The target is the CRISPR-associated endoribonuclease Cas6 from Thermoflavifilum.

Target sequence: MRLQIVIELEQPELPRDYRSGFMSLIKAALEKADGRLFRKMYDKKTLKPFTFSVYFPEMKGINGHHLQVGTRALLNFSTIDPILLAHVYNGLREQKHFPWGSYNRFTVHQIRMLPQVRIKTSTCTFKTLSPFLVNRRQHNLQYLSAEDEGFDEGFKHSIRLLCQHFLGRSCDDMKYEIINSRKMVVFHYDQPMTCNKAVIVIQADAEILNLLYDVGIGVRRSQGFGMVEIIK

Starting binder: MKTDELEIVRVSSKDAEANEIIAKILSIIIKLHDLDPDAKKLEFVFEDAETIRFHIRFRYSSSTRRVRRLIRRLLRFLRRYGVSFRFR

Structure prediction before any mutation:
């Protein structure tokens, strides 16, 4: 299930580490809506049931450590948990204005429910809406490009953890092919992280494909990484 | 018709159809909130680990054709899936 949040920006500029601002907006909305759910989500390291992406329709370019983004952002929020979605919706409705430190001020202009998607096939082609992160299996802070040794093991491991946690099942017969990938570096909490933008074909049970669509791929999904769209 | 509350009862949140039913309810409520400036936030209550009750607080004070159509569509959907509801 997906929401699109239309956000007005007071300043047409954001720092290159802008995902932390939208992450803070979501966290503040959850805390306002239900403090108990907020603590469950953020007090312990748990697999989060959501991902997000940010689109800037008026994007003009990059100037050093800042992005020239215009005054509008589209925050796309995706989750497998309809109760989480309802709390995020309620919190964002109450939190019309959100000051983000000295960087900017976000105003929630509109919230839309996106059309429900149900994958019924055993093959799906995904395109990343936000870049995704793959850890090396033995080094949790090492991020791999699709061309790096250990990527296959790390990517399959991340999906195996999602399947076990959300579906209570294995995914050992899952297959994937990366059709087109681009390595990129994203700064998050002042750390450069190697990310992947890609088109990915995944062969798996429809239940697994729907999970990946709803919660995203890779790691740090709740921090604005790994959201996908379906290419038909 | 003017109503302050619609109560919707769900049997199970773990049913294979439960997420589709909840998503449809939320989709209609979000549209109603967009069209009705007096609408309140969505409220819901867990009755147990598997049963969810929805409380929808809205004021049907400006009866536009679109608002009435959305409410009728919601009620038809609830009846089709055997979901209990009442007005207060």
């Amino acid at each position: 299930m997906r929401l699109q949040i239309v956000i007005e920006l007071e300043q047409p500029e954001l720092p290159r580490d802008y995902r932390s601002g939208f992450m803070s907006l979501i966290k503040a909305a959850l805390e306002k809506a239900d403090g108990r759910l907020f603590r469950k989500m953020y007090d312990k390291k748990t697999l989060k049931p959501f991902t997000f992406s940010v689109y800037f329709p008026e994007m003009k370019g990059i100037n050093g450590h800042h992005l020239q983004v215009g005054t509008r952002a589209l925050l796309n929020f995706s989750t497998i948990d309809p109760i989480l979605l309802a709390h995020v919706y309620n919190g964002l409705r109450e939190q019309k204005h959100f000051p983000w430190g000295s960087y900017n001020r976000f105003t929630v202009h509109q919230i839309r429910m996106l059309p429900q998607v149900r994958i019924k096939t055993s093959t799906c082609t995904f395109k990343t809406l936000s870049p995704f992160l793959v850890n090396r299996r033995q080094h949790n802070l090492q991020y791999l490009s699709a061309e790096d040794e250990g990527f296959d093991e790390g990517f399959k491991h991340s999906i195996r953890l999602l399947c076990q946690h959300f579906l209570g099942r294995s995914c050992d017969d899952m297959k994937y092919e990366i059709i087109n990938s681009r390595k990129m570096v994203v700064f998050h909490y002042d750390q450069p992280m190697t990310c992947n933008k890609a088109v990915i074909v995944i062969q798996a049970d429809a239940e697994i494909l729907n999970l990946l669509y709803d919660v995203g791929i890779g790691v740090r999904r709740s921090q604005g990484f790994g959201m996908v769209e379906i290419i038909k | 018709m003017k109503t302050d509350e619609l109560e919707i009862v769900r049997v199970s949140s773990k049913d294979a159809e439960a997420n589709e039913i909840i998503a449809k309810i939320l989709s209609i409520i979000i549209k109603l909130h967009d069209l009705d400036p007096d609408a309140k936030k969505l409220e819901f209550v867990f009755e147990d680990a598997e049963t969810i009750r929805f409380h929808i607080r809205f004021r049907y004070s400006s009866s536009t054709r679109r608002v009435r159509r959305l409410i009728r569509r919601l009620l038809r959907f609830l009846r089709r899936y055997g979901v209990s509801f009442r007005f207060r």

All structures and binding outcomes described here come from computation, and none has been measured.

## Round 1

Under I30Y and E47A, predicted affinity falls below that of the parent (the best design so far, here the starting binder). Ile30, in the binder's first helix, lies against target Tyr89 and Met113, while Glu47 has no stable contact. The variant cannot be placed reliably on the target, so crowding by the larger tyrosine is only a conjecture.

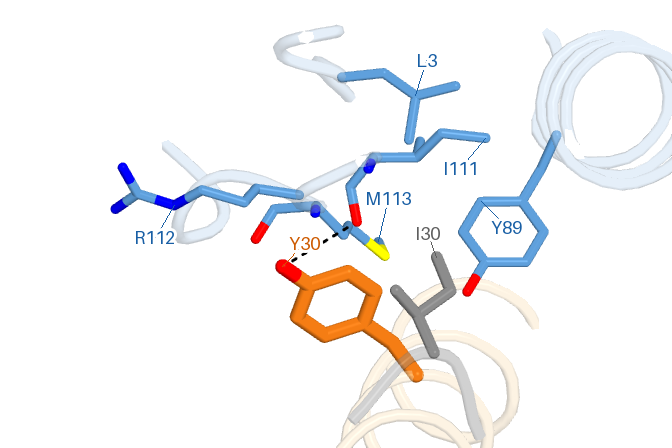
I30Y near target Tyr89 and Met113, with the old side chain gray, the new one orange and target residues blue. Here and below, any dashes link polar atoms that lie close in one sampled model; the text goes by what most predictions agree on, which may be fewer bonds.

## Round 2

The L42Y/F44L variant is predicted to associate about as readily as the parent, which is retained. In the binder's second strand, position 42 switches its backbone hydrogen bond from target Asn90 to Arg93, and binder Lys40 loses its own bond to Arg93. Phe44 rests on target Ile83 and Ala86, whereas Leu44 meets Tyr89 and takes over the backbone bond to Asn90. Gains and losses apparently balance.

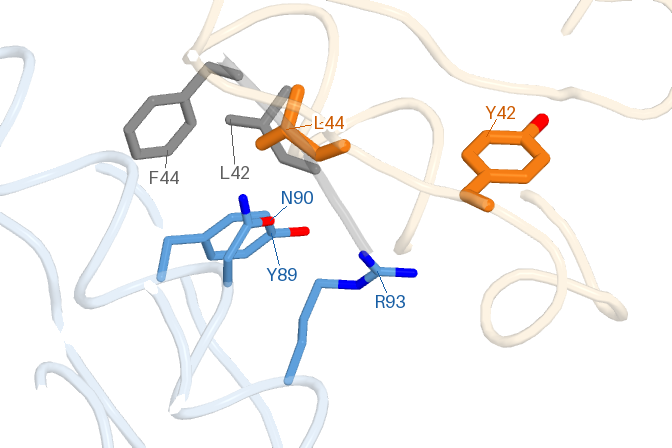
F44L and L42Y near target Tyr89, Asn90 and Arg93, with the old binder overlaid on the new pose.

## Round 3

Modelled binding by the N19K/F44I/S63R variant resembles that of the parent, which again stays. Binder Lys19 preserves the asparagine's contact with target Pro82 and reaches Ile80, hydrogen-bonding to its backbone. The smaller Ile44 keeps target Ala86 but gives up Ile83, possibly offsetting that gain. Binder loop position 63 has no lasting contact in either form.

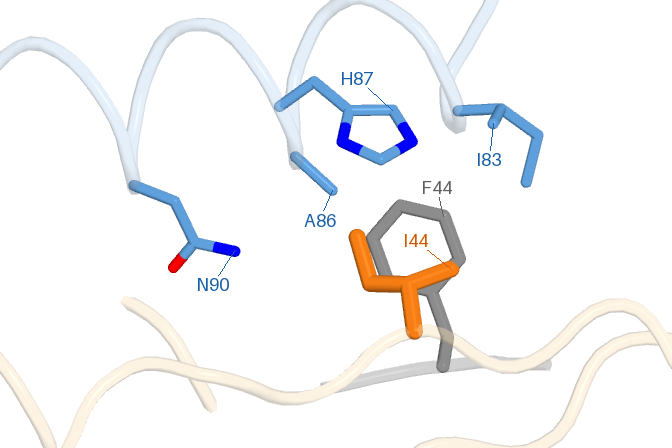
F44I near target Ile83, Ala86, His87 and Asn90.

## Round 4

After H33D, L35E and F44I, predicted affinity is higher, and this variant becomes the parent. Binder His33, in the first helix, stacks against and hydrogen-bonds to target Tyr89 and Arg93. Asp33 keeps the bond to Tyr89 and forms a salt bridge with Arg93. Binder Ile44 shifts to target Tyr89, with a backbone bond to Asn90, while position 35 remains uninvolved.

Binder Ser27, Ile30 and Asp34 also gain contacts with target Gln116, Leu3 and Gln110, respectively. Charge pairing with the arginine is a plausible source of the improvement, although H33D is not tested alone.

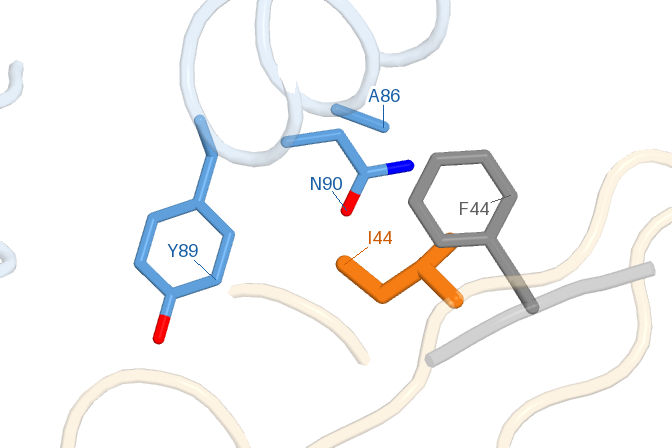
F44I near target Ala86, Tyr89 and Asn90, with the old binder overlaid on the new pose.

## Round 5

As a result of A23V, I30F and I52V, much of the predicted affinity is lost. In the binder's first helix, Val23 adds target Gln116 to the alanine's partners, Met1 and Pro82, and Phe30 touches the same residues as isoleucine. Val52, in the third strand, loses a marginal contact with target Ile83. Binder Asp33 no longer bonds to target Tyr89, suggesting that the added bulk unsettles the helix.

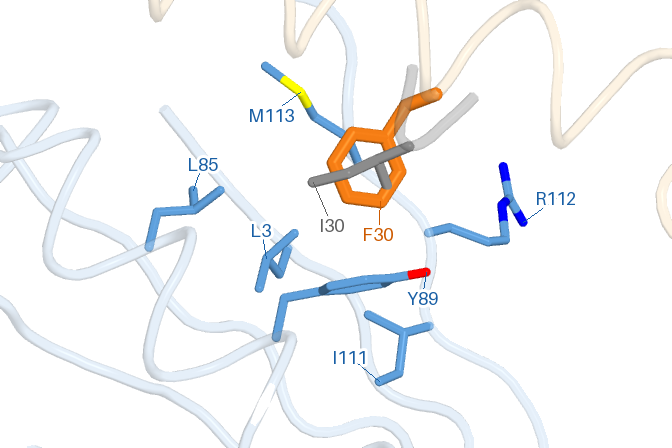
I30F near target Leu3, Leu85, Tyr89 and Met113.

## Round 6

Under I30F and K40V, computed affinity moves downward. Binder Phe30 extends to target Leu85, but hydrogen bonds from binder Asp33 and Asp34 to target Tyr89 and Gln110 disappear. Neither lysine nor valine at binder loop position 40 engages the target steadily, making the ring the likelier cause.

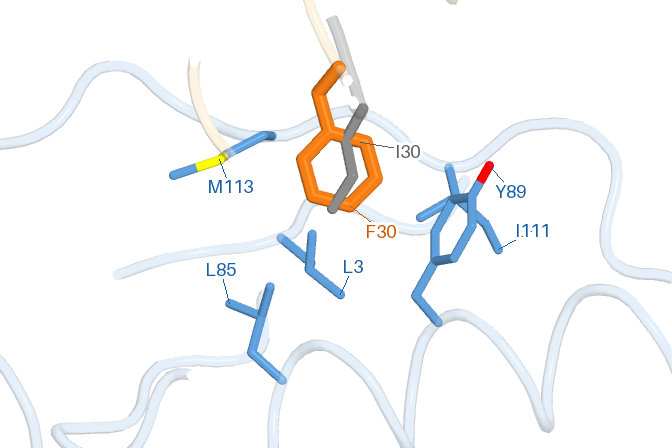
I30F beside target Leu3, Leu85, Tyr89 and Met113.

## Round 7

The L42Y/F46Y variant is predicted to associate less readily than the parent. Binder Tyr42 keeps the backbone bond to target Arg93 but lacks the leucine's contact with Tyr89. Second-strand Phe46 covers target Ile83, Ala86 and His87, whereas Tyr46 leaves Ala86 for the target's Asp34, Arg36 and Leu37. The binder shifts and its first helix loses contacts, perhaps to accommodate the new hydroxyl groups.

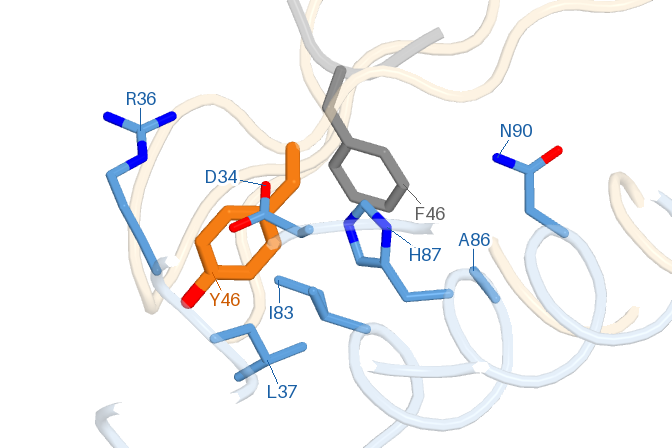
F46Y near target Asp34, Arg36, Leu37, Ile83, Ala86 and His87.

## Round 8

Modelled binding by the S27Q/S61D/L75K variant trails far behind that of the parent. Binder Gln27, like the serine, touches target Met113 and Gln116, although nearby Ile30 separates from target Leu3. Binder positions 61 and 75 lie outside the interface, so contacts explain little of the drop. A charge replacing leucine in the second helix might destabilize the binder's fold.

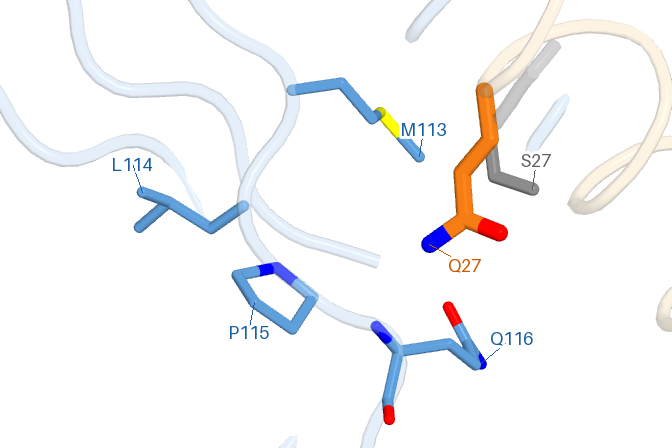
S27Q near target Met113 and Gln116.

## Round 9

After L42M and I44T, predicted affinity is much lower. Binder Met42 keeps target Tyr89 and adds Ala86, but the backbone bond to Arg93 is gone. The smaller, polar Thr44 retains neither the isoleucine's packing on target Tyr89 nor its backbone bond to Asn90. The binder repositions, suggesting that this strand normally anchors it.

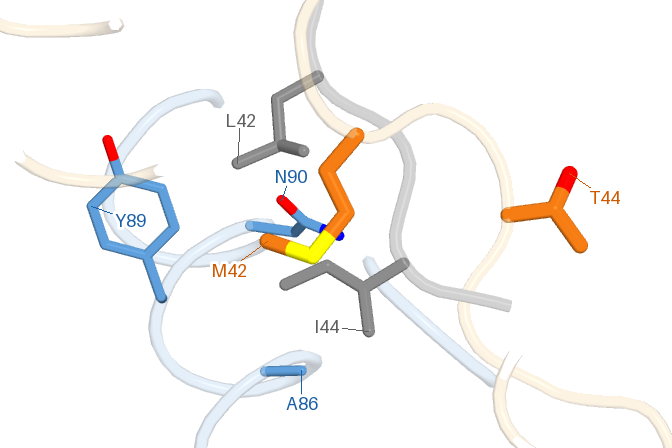
L42M and I44T near target Ala86, Tyr89 and Asn90, with the old binder overlaid on the new pose.

## Round 10

As a result of S27D and I30V, predicted affinity is lost. Binder Asp27 keeps the serine's neighbors, placing an unpaired charge against target Met113 and Gln116. The shorter Val30 still meets target Tyr89 and Met113 but exchanges Leu3 for Arg112. Either change could compromise this largely nonpolar patch.

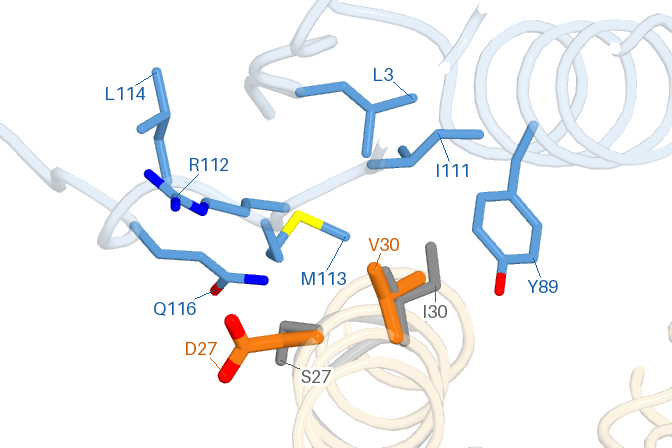
I30V and S27D near target Leu3, Tyr89, Met113 and Gln116.

## Round 11

Under A23Y, K40Q and I52V, computed affinity declines. Binder Tyr23 keeps target Met1, leaves Pro82, and reaches Met113 and Gln116, bonding to the latter's backbone. Binder Gln40 gains a backbone bond to target Arg93, and Val52 rests on Ile83. However, the binding position shifts, and binder Leu26, Ser27 and Ile30 each lose packing, as though the tyrosine displaces their helix.

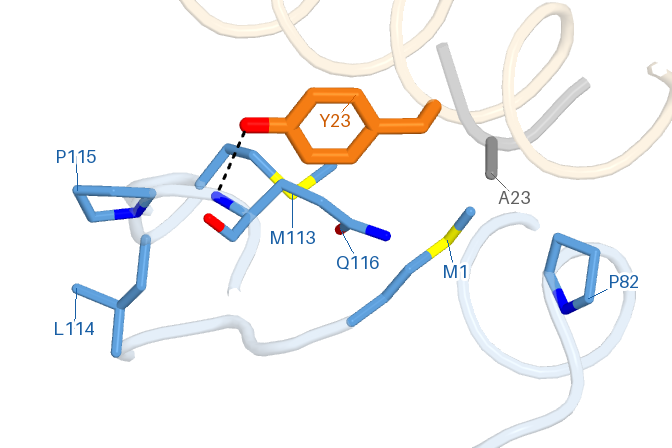
A23Y near target Met1, Pro82, Met113 and Gln116.

## Round 12

The N19L/F46N variant is expected to associate less readily than the parent. Binder Leu19 simply preserves the contact with target Pro82. Asn46 keeps target Ile83 but loses Ala86 and His87, and the binder settles differently. A small amide is probably a poor substitute for the ring's broad nonpolar surface.

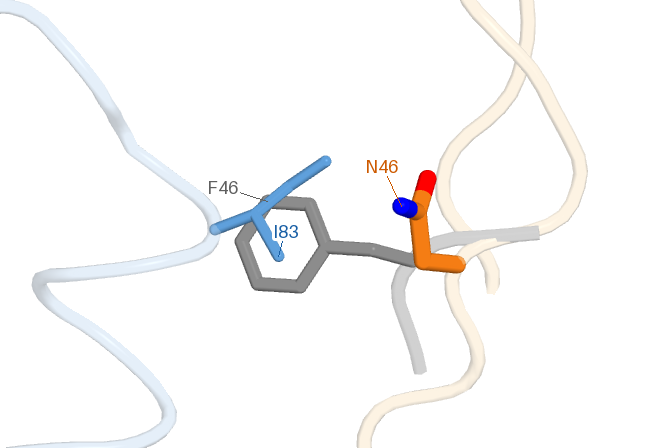
F46N near target Ile83, with the old binder overlaid on the new pose.

## Round 13

Predicted binding by the K24N/I30F/L42Y variant falls well short of the parent's. In the binder, Asn24 drops the lysine's faint contact with target Gln116, and Phe30 again reaches target Leu85. Binder Tyr42 hydrogen-bonds to target Tyr89 but forfeits the backbone bond to Arg93. Since L42Y is tolerated in round 2, albeit in another background, Phe30 is the stronger suspect.

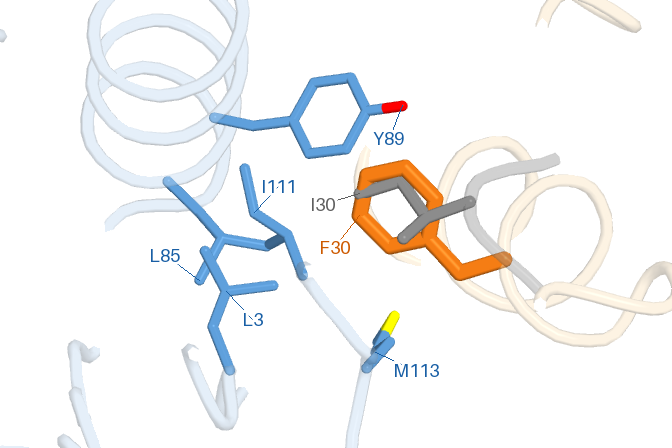
I30F among target Leu3, Leu85, Tyr89 and Met113.

## Round 14

After A23V and A39R, predicted affinity is higher, and both mutations enter the parent. Binder Val23 keeps target Met1 and trades Pro82 for Met113 and Gln116. In the binder's loop, where Ala39 has no regular partner, Arg39 lies against target Arg93 and forms a backbone hydrogen bond with it. Binder Leu42 also closes on target Arg93, though the first helix sheds some contacts.

Both arginines are positive, so any benefit there presumably comes from packing and the backbone bond. Neither mutation is isolated, but the result suggests that A23V alone does not explain round 5.

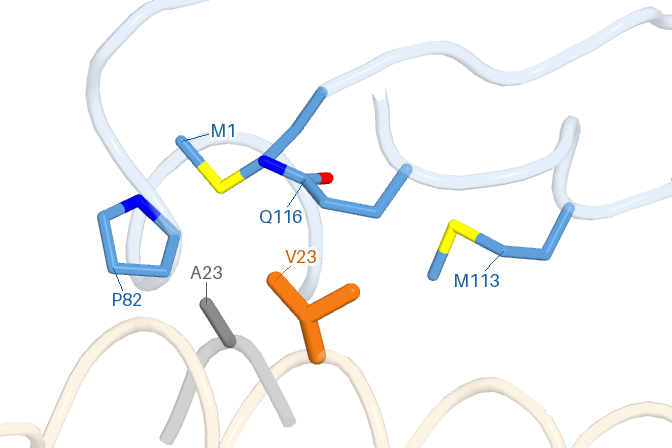
A23V near target Met1, Pro82, Met113 and Gln116.

## Round 15

As a result of I30Y and F46Q, a great deal of predicted affinity is lost. In the parent, Ile30 contacts target Tyr89 and Met113, and Phe46 covers target Ala86, His87 and Asn90. Both nonpolar side chains give way to more polar ones, but the modelled complex is too uncertain to show their contacts.

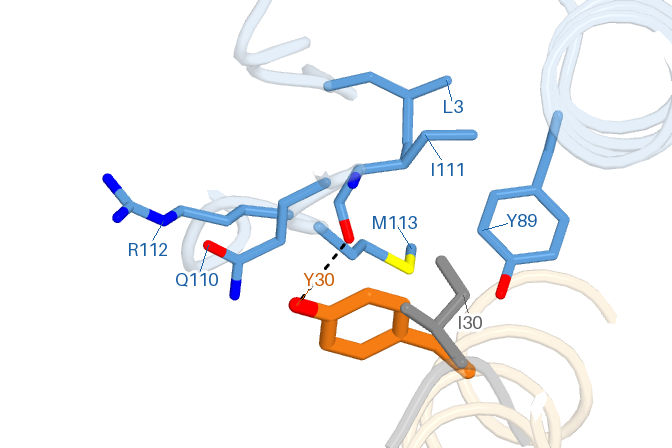
I30Y near target Leu3, Tyr89 and Met113.

## Round 16

Under I30F and K40V, now applied to the updated parent, computed affinity drops sharply. Binder Phe30 adds target Leu3 and Leu85, and position 40 remains uninvolved. Binder Val23 leaves target Met113, Asp33 stops packing on target Tyr89, and Arg39 loses its bond to target Arg93. The ring's extra reach seems to come at its neighbors' expense.

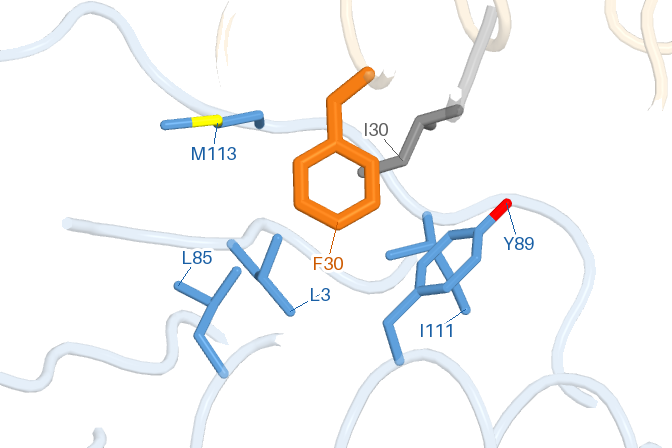
I30F with target Leu3, Leu85, Tyr89 and Met113.

## Round 17

The I30F/K41E/R73E variant is predicted to associate far less readily than the parent. Binder Phe30 gains no partner over isoleucine, Glu41 in the loop only grazes target Arg93, and second-helix position 73 stays clear of the interface. Binder Asp33 loses its bond to target Tyr89, consistent with crowding at position 30, although the charge reversals may contribute.

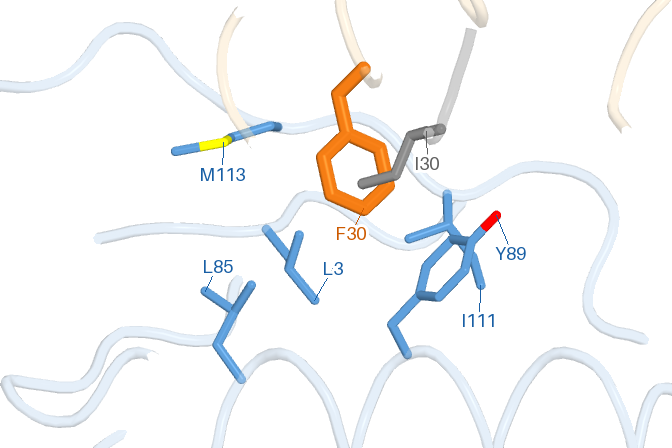
I30F alongside target Leu3, Leu85, Tyr89 and Met113.

## Round 18

Modelled binding by the N19K/I22V/S63R variant is much weaker than the parent's. Binder Lys19 adds target Met1 and a salt bridge with target Asp214, Val22 remains on target Pro82, and Arg63 finds no partner. Farther away, binder Arg39 and Leu42 lose interactions with target Arg93. Because N19K and S63R are tolerated in round 3, shortening Ile22 may be responsible, though the parents differ.

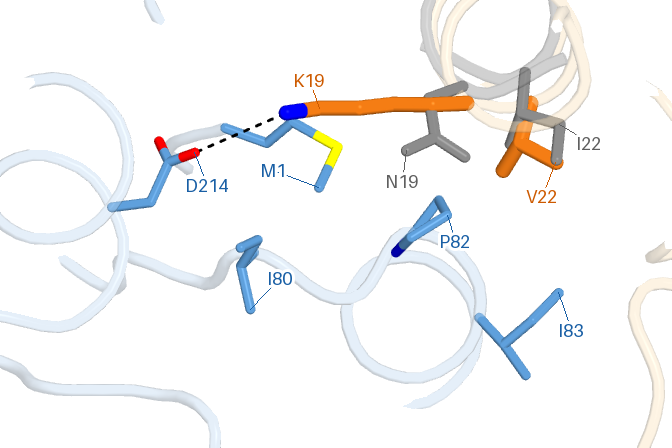
N19K and I22V near target Met1, Pro82 and Asp214.

## Design and target preferences

The best design is the round 14 variant, carrying A23V, H33D, L35E, A39R and F44I. Its interface is modelled with confidence, and it is predicted to bind far better than the starting binder.

Final sequence: MKTDELEIVRVSSKDAEANEIIVKILSIIIKLDDEDPDRKKLEIVFEDAETIRFHIRFRYSSSTRRVRRLIRRLLRFLRRYGVSFRFR

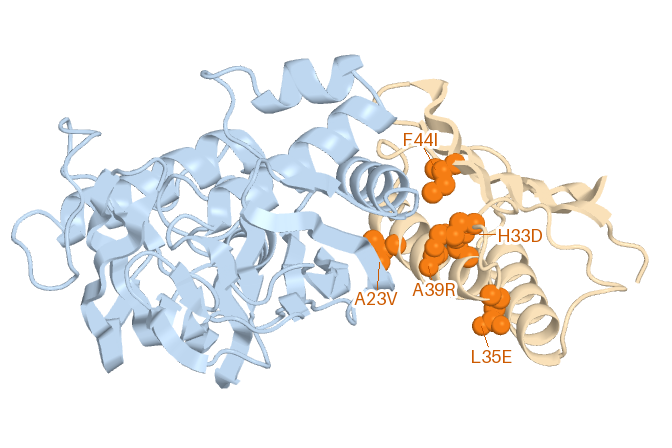
The final complex, with the target pale blue, the binder pale orange and mutated side chains as orange spheres.

The predictions favor nonpolar packing along the target helix from Pro82 to Arg93, with polar anchoring at its end. Because mutations arrive in groups, individual preferences remain inferences. In the binder's first helix, these are Ile22 against target Pro82, Leu26 against Leu85 and Ala86, a modest side chain such as Val23 against Met1 and Met113, and Ile30 against Tyr89 and Met113. An acidic residue at binder position 33 suits target Tyr89 and Arg93.

The binder's loop and second strand are favored with backbone bonds from positions 39 and 42 to target Arg93, a hydrophobic residue at 44 against Tyr89 and Asn90, and phenylalanine at 46 over Ala86 and His87. The predictions disfavor aromatic rings at binder position 30 most consistently. Variants with Val30, Tyr23, Val22, glutamine or aspartate at 27, or polar replacements at 44 and 46 also fare worse. New contacts appear to offer little when they disturb the helix or the bonds around target Arg93.